# Designing a nanobody against a DUF3168 protein

The target is a DUF3168 domain-containing protein from Nitratidesulfovibrio, or possibly one domain of it. The site combines a helix, loops and the strand at the end of the chain.

Target sequence: MSGVDFEQVMQAALAADAGVAGIVSRRIFPLSAPKGAPLPFITYQRVSGAPEAVLDGDAPCERISIQIDAWAKTYAEAKRLAKAVRGVMTGAEFAAELDEDRDLSDEEARVCRVSMDFIVWA

Starting nanobody: EVQLVESGGGLVQPGGSLRLSCVGSGRSLKYSIMGWYRQAPGQEPEFLARIASAVLTKYADSVKGRFTISRDLAKSTVYLQMDYLKPEDTAVYYCNAFFPKTKESAWGQGTQVTVSS

The predicted pose of the binder on its target:
Amino acid sequence: MSGVDFEQVMQAALAADAGVAGIVSRRIFPLSAPKGAPLPFITYQRVSGAPEAVLDGDAPCERISIQIDAWAKTYAEAKRLAKAVRGVMTGAEFAAELDEDRDLSDEEARVCRVSMDFIVWA
Amino acid sequence: EVQLVESGGGLVQPGGSLRLSCVGSGRSLKYSIMGWYRQAPGQEPEFLARIASAVLTKYADSVKGRFTISRDLAKSTVYLQMDYLKPEDTAVYYCNAFFPKTKESAWGQGTQVTVSS
């Protein structure tokens, strides 16, 4: 039986993906990046994760809502990173549903962010 | 439409092992949550295990450490390895697939497992 939390499995899968690692190396942080962390990087956080009886026939499962942000100096780089993240999350390992995404930028600070909300069933 | 067929049930002595298989057809299982349930006569169905990926698994307390769920997507098959079987494990075992995007589910017809000397 498993005692591994979803976030740990997700972080490991993102870190193992060549497309993601080729952009951020190991810079995949829970909640926020450490002070001084160089761009690009990924942050993630669980938005909600409560047991729900959403399956027909009363089978228990967990609906996990998770936010993953791709941070970069340029819009093109942030979108490329977001695409790599989306590939991992919506692929066979997690079969996540992209619920919503948002492009956020601050031209003066030269920071671009693509924020993605995923739903994962476990 | 997905079709699930269980196999691998049978008669086994207490302490023995069985491996159940559930073969899916008609639709890829890639994006499904697969599960195993069992039901003895006169009893409510009991959840045993489910798998969403090789590492995203959940087990009922009654079978933790004895049962292992796994899958082989290339063969469209999910497995339940059952070890240290006890007479109370006697039941019809059912495979289930749940597809989160469409909220559809499917059940197999079941395979009998009997644990007795």

All structures and changes in binding here come from computation, not experiment. Residues are numbered sequentially along each chain, without an antibody numbering scheme, and belong to the nanobody unless marked as the target's.

The nanobody begins with its binding loops, the CDRs, against the site. In CDR1, Tyr31 meets target Ala95 and Ile33 meets target Trp121. In CDR2, Arg50 hydrogen-bonds to the backbone of target Pro60, while Val55 and Leu56 touch target Val9 and Phe6, respectively. In CDR3, Phe98 rests on target Leu55 and Pro100 on target Trp121.

Each design is built from and compared with the best so far, called the reference.

## What does Arg50 to Tyr do?

Predicted binding is weaker. Arginine's long side chain donates a hydrogen bond to the backbone of target Pro60, which a rigid tyrosine may be unable to reproduce. The complex cannot be placed reliably, so tyrosine's contacts are unknown.

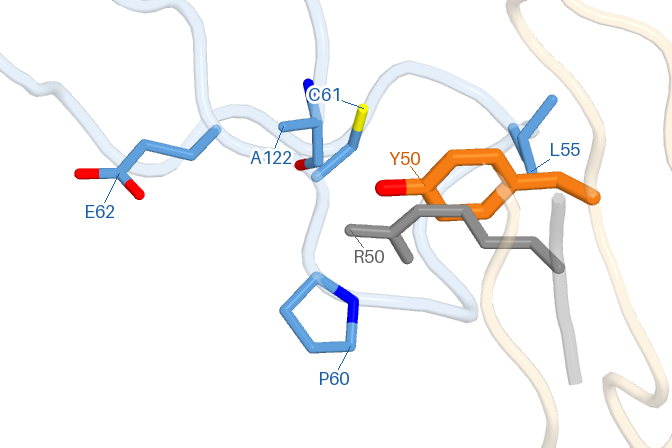
Arg50 to Tyr near target Leu55, Pro60 and Cys61, with the old side chain gray, the new one orange and target residues blue. Each close-up shows one of several predicted models, with close polar atoms joined by dashes; some don't hold up in repeat predictions, and the text doesn't count them.

## How do Arg50 to Met and Ser53 to Lys fare?

The pair is predicted to weaken binding, and the pose is uncertain. Methionine is flexible but cannot donate arginine's hydrogen bond. Ser53, also in CDR2, only grazes target Glu93, and its substitution's share of the loss is unknown.

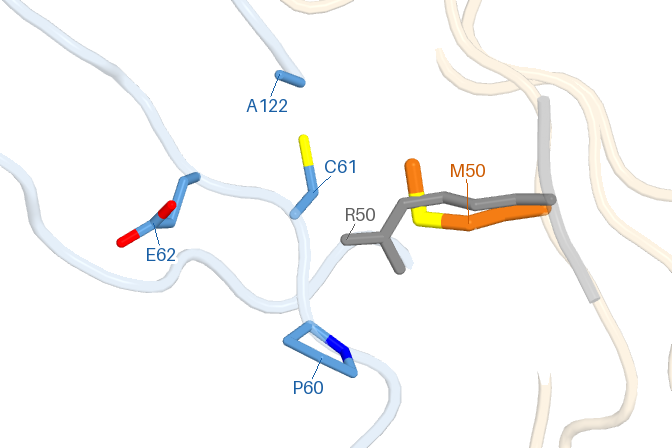
Arg50 to Met near target Pro60, Cys61 and Ala122.

## What happens with Pro100 to Phe?

Predicted affinity is higher, and this design becomes the reference. Both residues lie against target Trp121, but phenylalanine offers the indole a broad aromatic surface, a likely source of the gain. The nanobody also shifts, bringing Ile33 onto target Ala122 and Phe98 onto target Cys61 and Trp121.

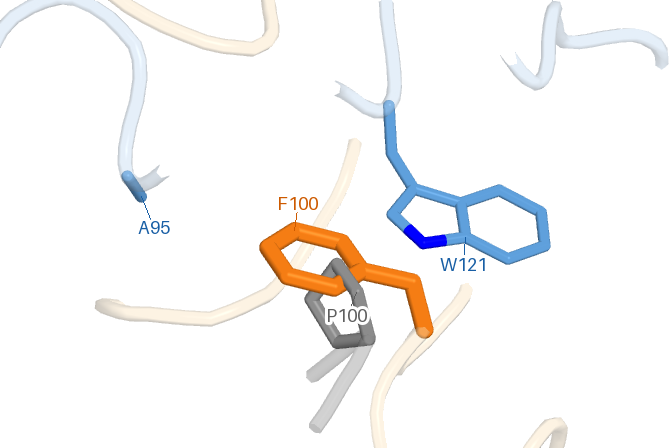
Pro100 to Phe beside target Ala95 and Trp121.

## How does Leu56 to Ile affect binding?

The modelled interface deteriorates. Isoleucine keeps leucine's contacts with target Phe6 and Phe94 and adds target Ala122, while framework Phe47 reaches target Ala59. However, Ile33, Val55 and Lys103 lose their respective contacts with target Ala122, Phe94 and Trp121. Branching closer to the backbone may disturb the surrounding fit.

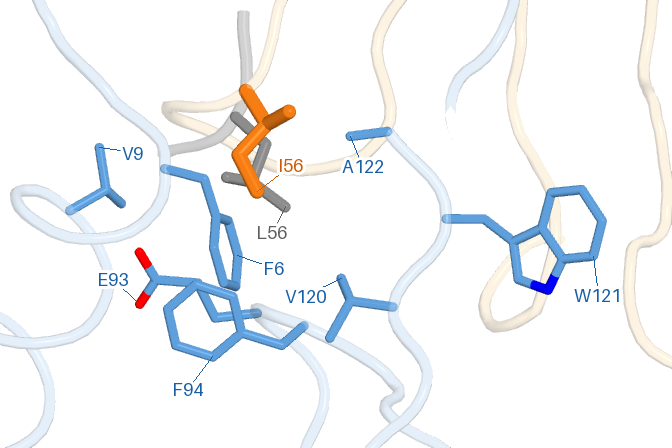
Leu56 to Ile among target Phe6, Phe94 and Ala122.

## What comes of Ala52 to Val with Phe98 to Tyr?

The predicted effect is negative. In CDR2, valine, like alanine, only brushes the target. Tyrosine hydrogen-bonds to target Glu52 and touches target Val54, but gives up phenylalanine's packing against target Cys61 and Trp121. The pose moves, and Ile33 and Lys103 lose contacts too. The new polar bond may not repay the lost packing.

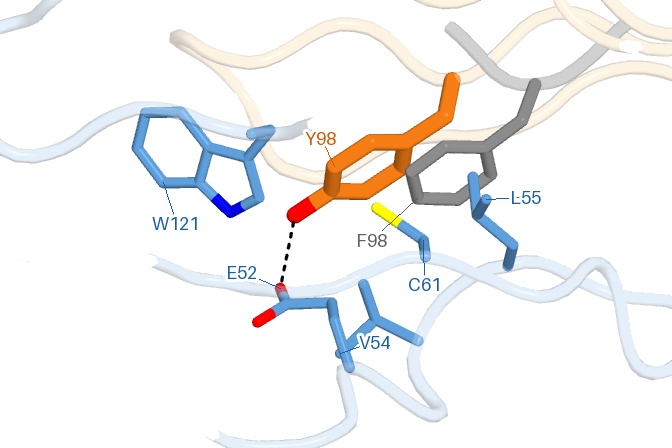
Phe98 to Tyr near target Glu52, Val54, Cys61 and Trp121.

## What about Ser53 to Gly, Lys58 to Ala and Phe98 to Tyr?

Predicted binding is about the same, so the reference stays. Glycine gives up serine's hydrogen bond to the backbone of target Glu93, Ala58 in CDR2 settles against target Met1, and Tyr98 again trades packing for a bond to target Glu52. In the shifted pose, Lys30 bonds to the backbone of target Thr90 while Tyr31 leaves target Ala95. Gains and losses may cancel.

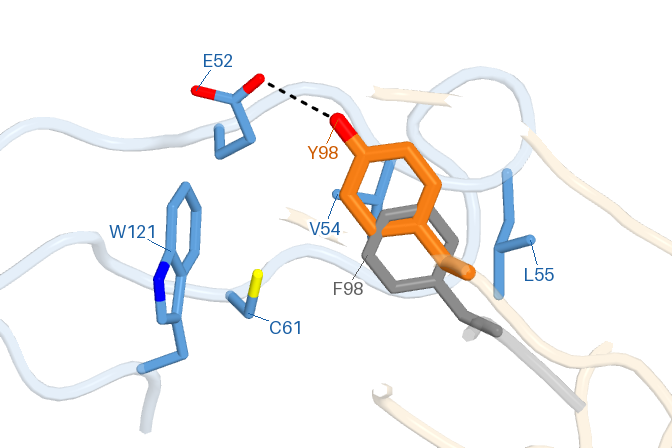
Phe98 to Tyr with target Glu52, Val54, Leu55 and Trp121.

## How do Arg50 to Tyr, Ala52 to Tyr and Lys58 to Trp combine?

Predicted affinity is far lower, and no dependable pose emerges. In the reference, Arg50 bonds to the backbones of target Pro60 and Ala122, while Ala52 and Lys58 make only glancing contact. Removing that anchor and crowding CDR2 with rings could both contribute.

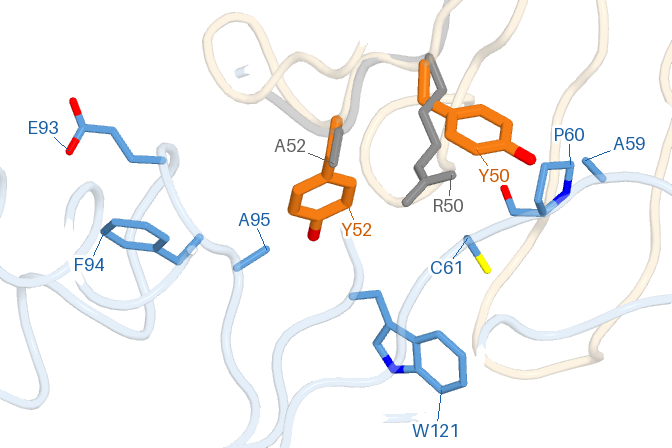
Arg50 to Tyr and Ala52 to Tyr, laid onto the earlier design's pose, near target Pro60, Phe94 and Trp121.

## What follows from Arg50 to Glu and Ser105 to Arg?

Predicted binding is much weaker, with the pose unresolved. Backbone carbonyls need a hydrogen-bond donor, and negatively charged glutamate cannot supply one. Ser105 in CDR3 has no stable target contact, making position 50 the likelier cause.

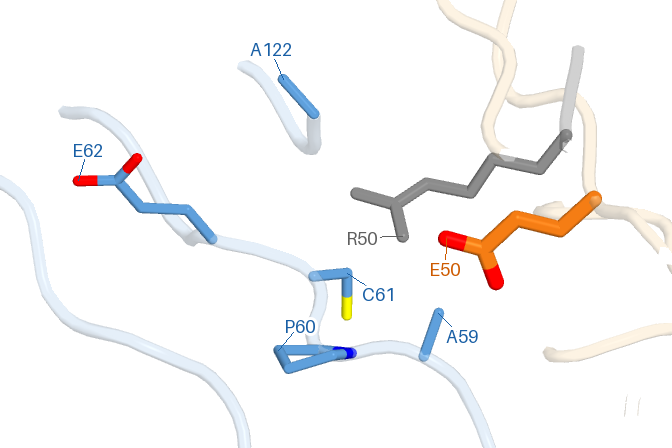
Arg50 to Glu near target Pro60, Glu62 and Ala122.

## What do Tyr59 to His, Phe100 to Asp and Ser105 to Gln do?

Predicted affinity is essentially unchanged, and the reference stands. Asp100 still touches target Trp121, now hydrogen-bonding to it, and forms a salt bridge with target Arg63. His59 in CDR2 loses tyrosine's contact with target Ser2, and Gln105 skims target Val54 and Leu55. The pose shifts, extending Tyr31's contacts and reducing Ile33's. Well-matched polar bonds may make up for the missing ring.

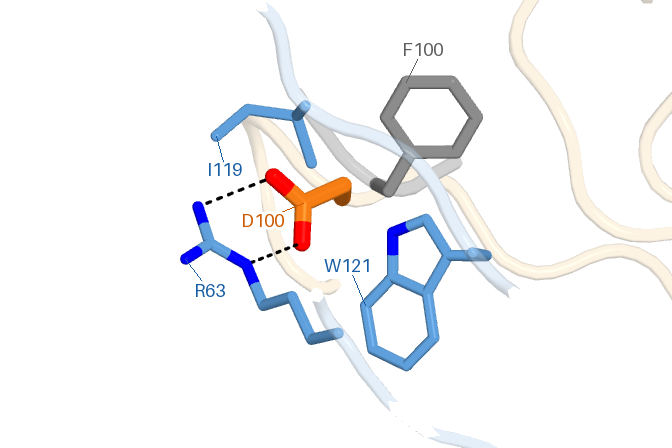
Phe100 to Asp beside target Arg63 and Trp121, with the old binder laid onto the new pose.

## What is the effect of Ser53 to Gly with Ala54 to Thr?

The modelled interface improves, making this the reference. Gly53 forfeits serine's bond to target Glu93. Position 54, previously without a steady contact, now forms backbone-to-backbone hydrogen bonds with target Ala92 and Glu93 and packs against that alanine.

Lys30 gains target Thr90 and Ala95, and framework Leu73 gains target Ala92, though Ile33, Tyr37 and Lys103 each shed a contact. Glycine's flexibility may let CDR2 align with the target loop, but the credit belongs to the pair.

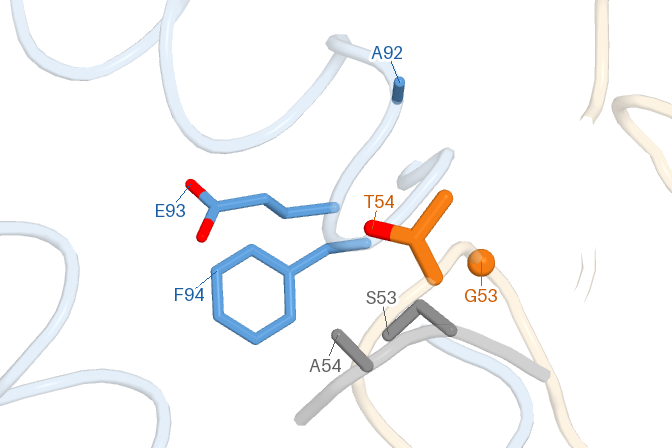
Ser53 to Gly and Ala54 to Thr along target Ala92, Glu93 and Phe94.

## How do Arg50 to Phe, Leu56 to His and Phe100 to Met fare?

They are predicted to weaken binding sharply, and the nanobody has no convincing placement. The substitutions remove arginine's backbone bonds, put a polar ring where leucine meets target Phe6 and Phe94, and take the aromatic partner from target Trp121. Their separate costs are unknown.

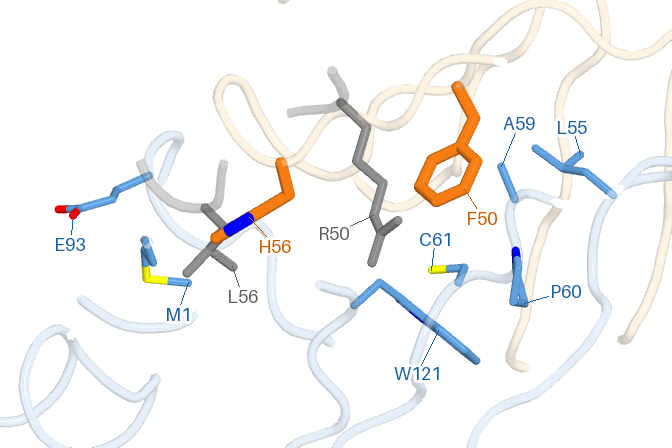
Leu56 to His and Arg50 to Phe near target Met1, Pro60, Cys61 and Trp121.

## What happens with Lys30 to Ser, Ile33 to Leu and Phe98 to Tyr?

Predicted binding is weaker. In CDR1, the short serine loses lysine's bond to target Thr90, and Leu33 keeps target Cys61 but leaves target Trp121. Tyr98 bonds to target Glu52 while withdrawing from target Cys61 and Trp121. Thinner coverage of the tryptophan may be part of the cost.

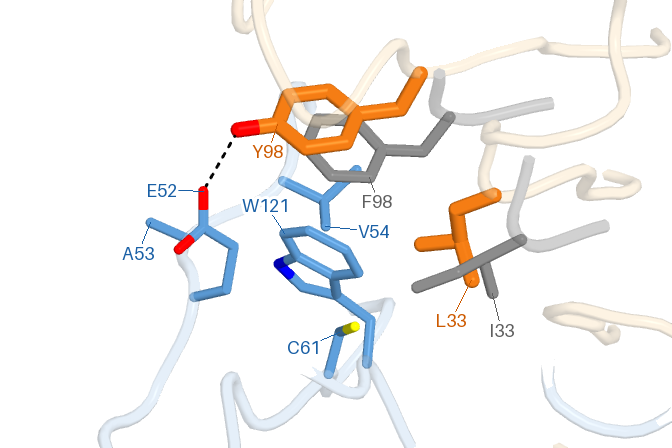
Phe98 to Tyr and Ile33 to Leu near target Glu52, Cys61 and Trp121.

## What comes of Tyr31 to Gly, Leu56 to Ile and Ser105 to Asp?

The predicted effect is strongly negative. Glycine has no side chain to replace tyrosine's packing on target Ala95, and Lys30 loses that partner too. Ile56 adds target Met1 and Val9, and Asp105 makes only faint contact. Loss of CDR1's hold plausibly deepens the penalty seen with isoleucine alone.

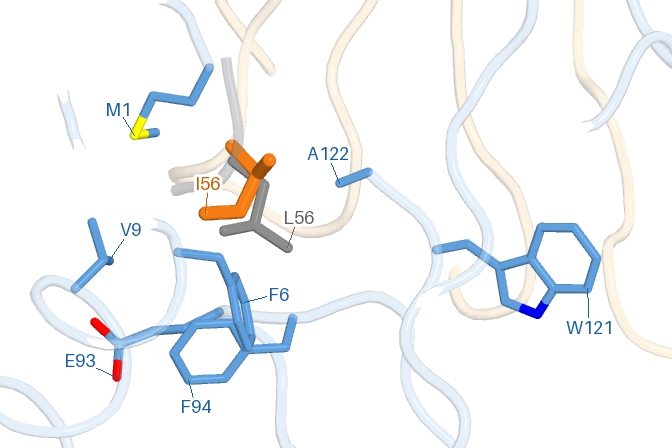
Leu56 to Ile among target Met1, Phe6, Val9 and Phe94.

## How does Leu56 to Ile work with Phe98 to Tyr?

Predicted affinity is lower. Ile56 touches the same target residues as leucine. Tyr98 keeps target Cys61 but loses target Val54 and Trp121, this time with no hydrogen bond in return. Either substitution could contribute.

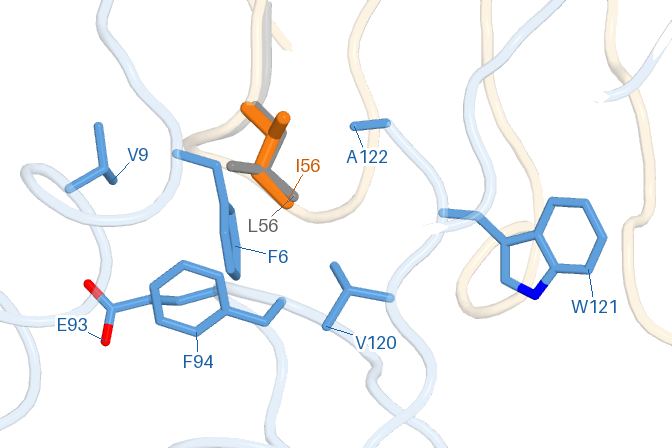
Leu56 to Ile with target Phe6, Phe94 and Ala122.

## What about Tyr31 to Gly with Ile33 to Leu?

The modelled interface deteriorates greatly. Gly31 leaves target Ala95, Leu33 leaves target Trp121, and Lys30 detaches from target Thr90 and Ala95. Both designs carrying Gly31 suffer large losses, suggesting that tyrosine supports its loop as well as touching the target.

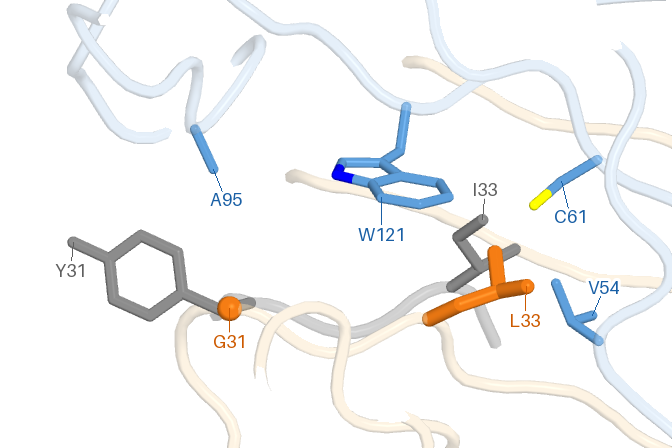
Ile33 to Leu and Tyr31 to Gly near target Cys61, Ala95 and Trp121.

## What does Lys101 to Val do?

It is predicted to weaken binding. This CDR3 lysine only just reaches target Glu97, and valine makes no lasting contact. Such light contact explains little, though attraction between opposite charges could matter even at a distance.

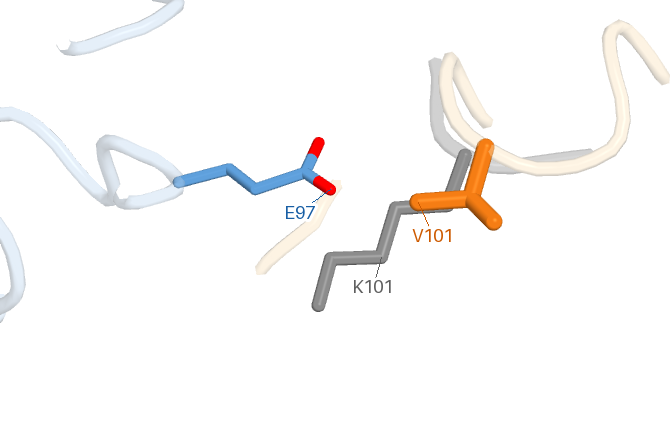
Lys101 to Val near target Glu97.

## How do Ile33 to Leu and Leu56 to Ile combine?

Predicted binding is weaker. Leu33 gives up target Trp121, Ile56 retains leucine's partners, and Lys30 slips off target Ala95. Isoleucine at 56 is unfavorable alone in an earlier design, so Leu33 need not be responsible.

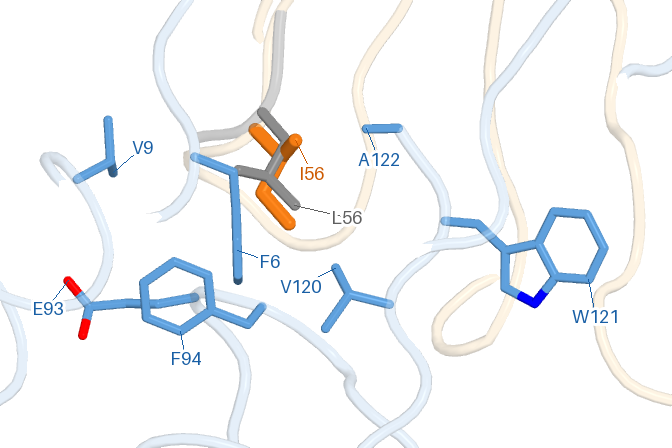
Leu56 to Ile beside target Phe6, Phe94 and Trp121.

## What happens with Phe100 to Val?

Predicted affinity is lower. Valine still touches target Trp121, but like the original proline, it offers less surface than phenylalanine and none of aspartate's polar bonds. That probably accounts for the loss.

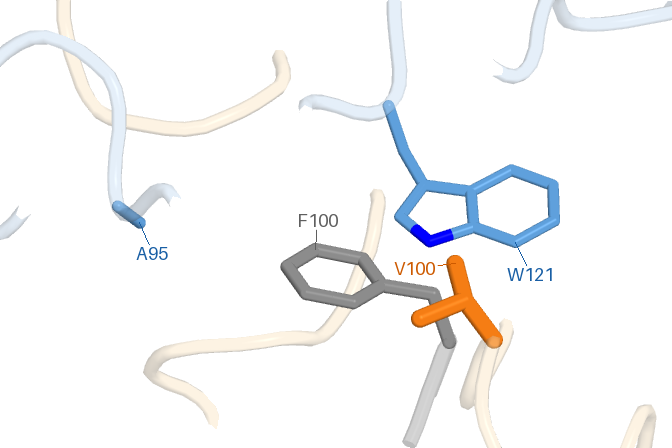
Phe100 to Val beside target Ala95 and Trp121.

## What is the effect of Ile33 to Leu, Ala52 to Val and Lys58 to Ala?

Predicted binding is stronger, and this design becomes the reference. Leu33 keeps target Cys61 and exchanges target Trp121 for Val54, while Val52 packs against the tryptophan that alanine only grazed. Ala58 leaves target Met1 and lies lightly by target Pro60. Phe47 gains that proline, and Arg50 loses target Cys61.

Valine may fill the space that leucine vacates, which would explain why neither appears in an improved design without the other. No design isolates their contributions.

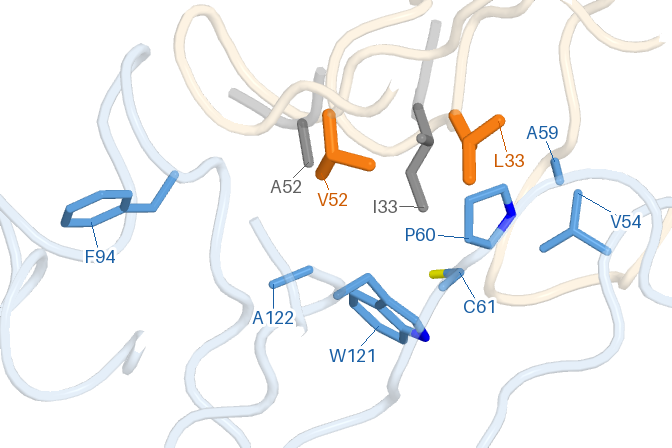
Ile33 to Leu and Ala52 to Val near target Val54, Cys61 and Trp121.

## Which design is best overall?

That last design is best, with a confidently modelled interface and far stronger predicted binding than the start. It carries Ile33 to Leu, Ala52 to Val, Ser53 to Gly, Ala54 to Thr, Lys58 to Ala and Pro100 to Phe.

Final nanobody: EVQLVESGGGLVQPGGSLRLSCVGSGRSLKYSLMGWYRQAPGQEPEFLARIVGTVLTAYADSVKGRFTISRDLAKSTVYLQMDYLKPEDTAVYYCNAFFFKTKESAWGQGTQVTVSS

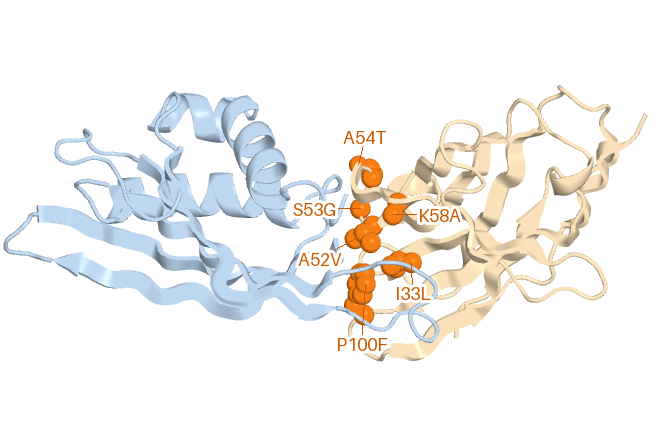
The whole final complex, with the target pale blue, the binder pale orange and side chains that differ from the start as orange spheres.

## What does this target want from a binder?

The predictions favor arginine at 50, donating hydrogen bonds to the backbones of target Pro60 and Ala122. They favor nonpolar cover for target Trp121, supplied by Phe100 and Val52, with Leu33 and Phe98 against target Val54. Leucine at 56 suits the hydrophobic patch around target Phe6 and Phe94.

Along target residues 90 to 95, they favor Gly53 with Thr54 for backbone pairing, plus the long Lys30 and aromatic Tyr31. Positive side chains suit the nearby acids: in the final model, Lys101 and Lys103 form salt bridges with target Glu97 and Glu52, respectively.

The predictions argue against replacing Arg50, stripping Tyr31 to glycine, or putting isoleucine at 56 or valine at 100 or 101. Tyrosine at 98 appears in no improved design, even when it adds a hydrogen bond.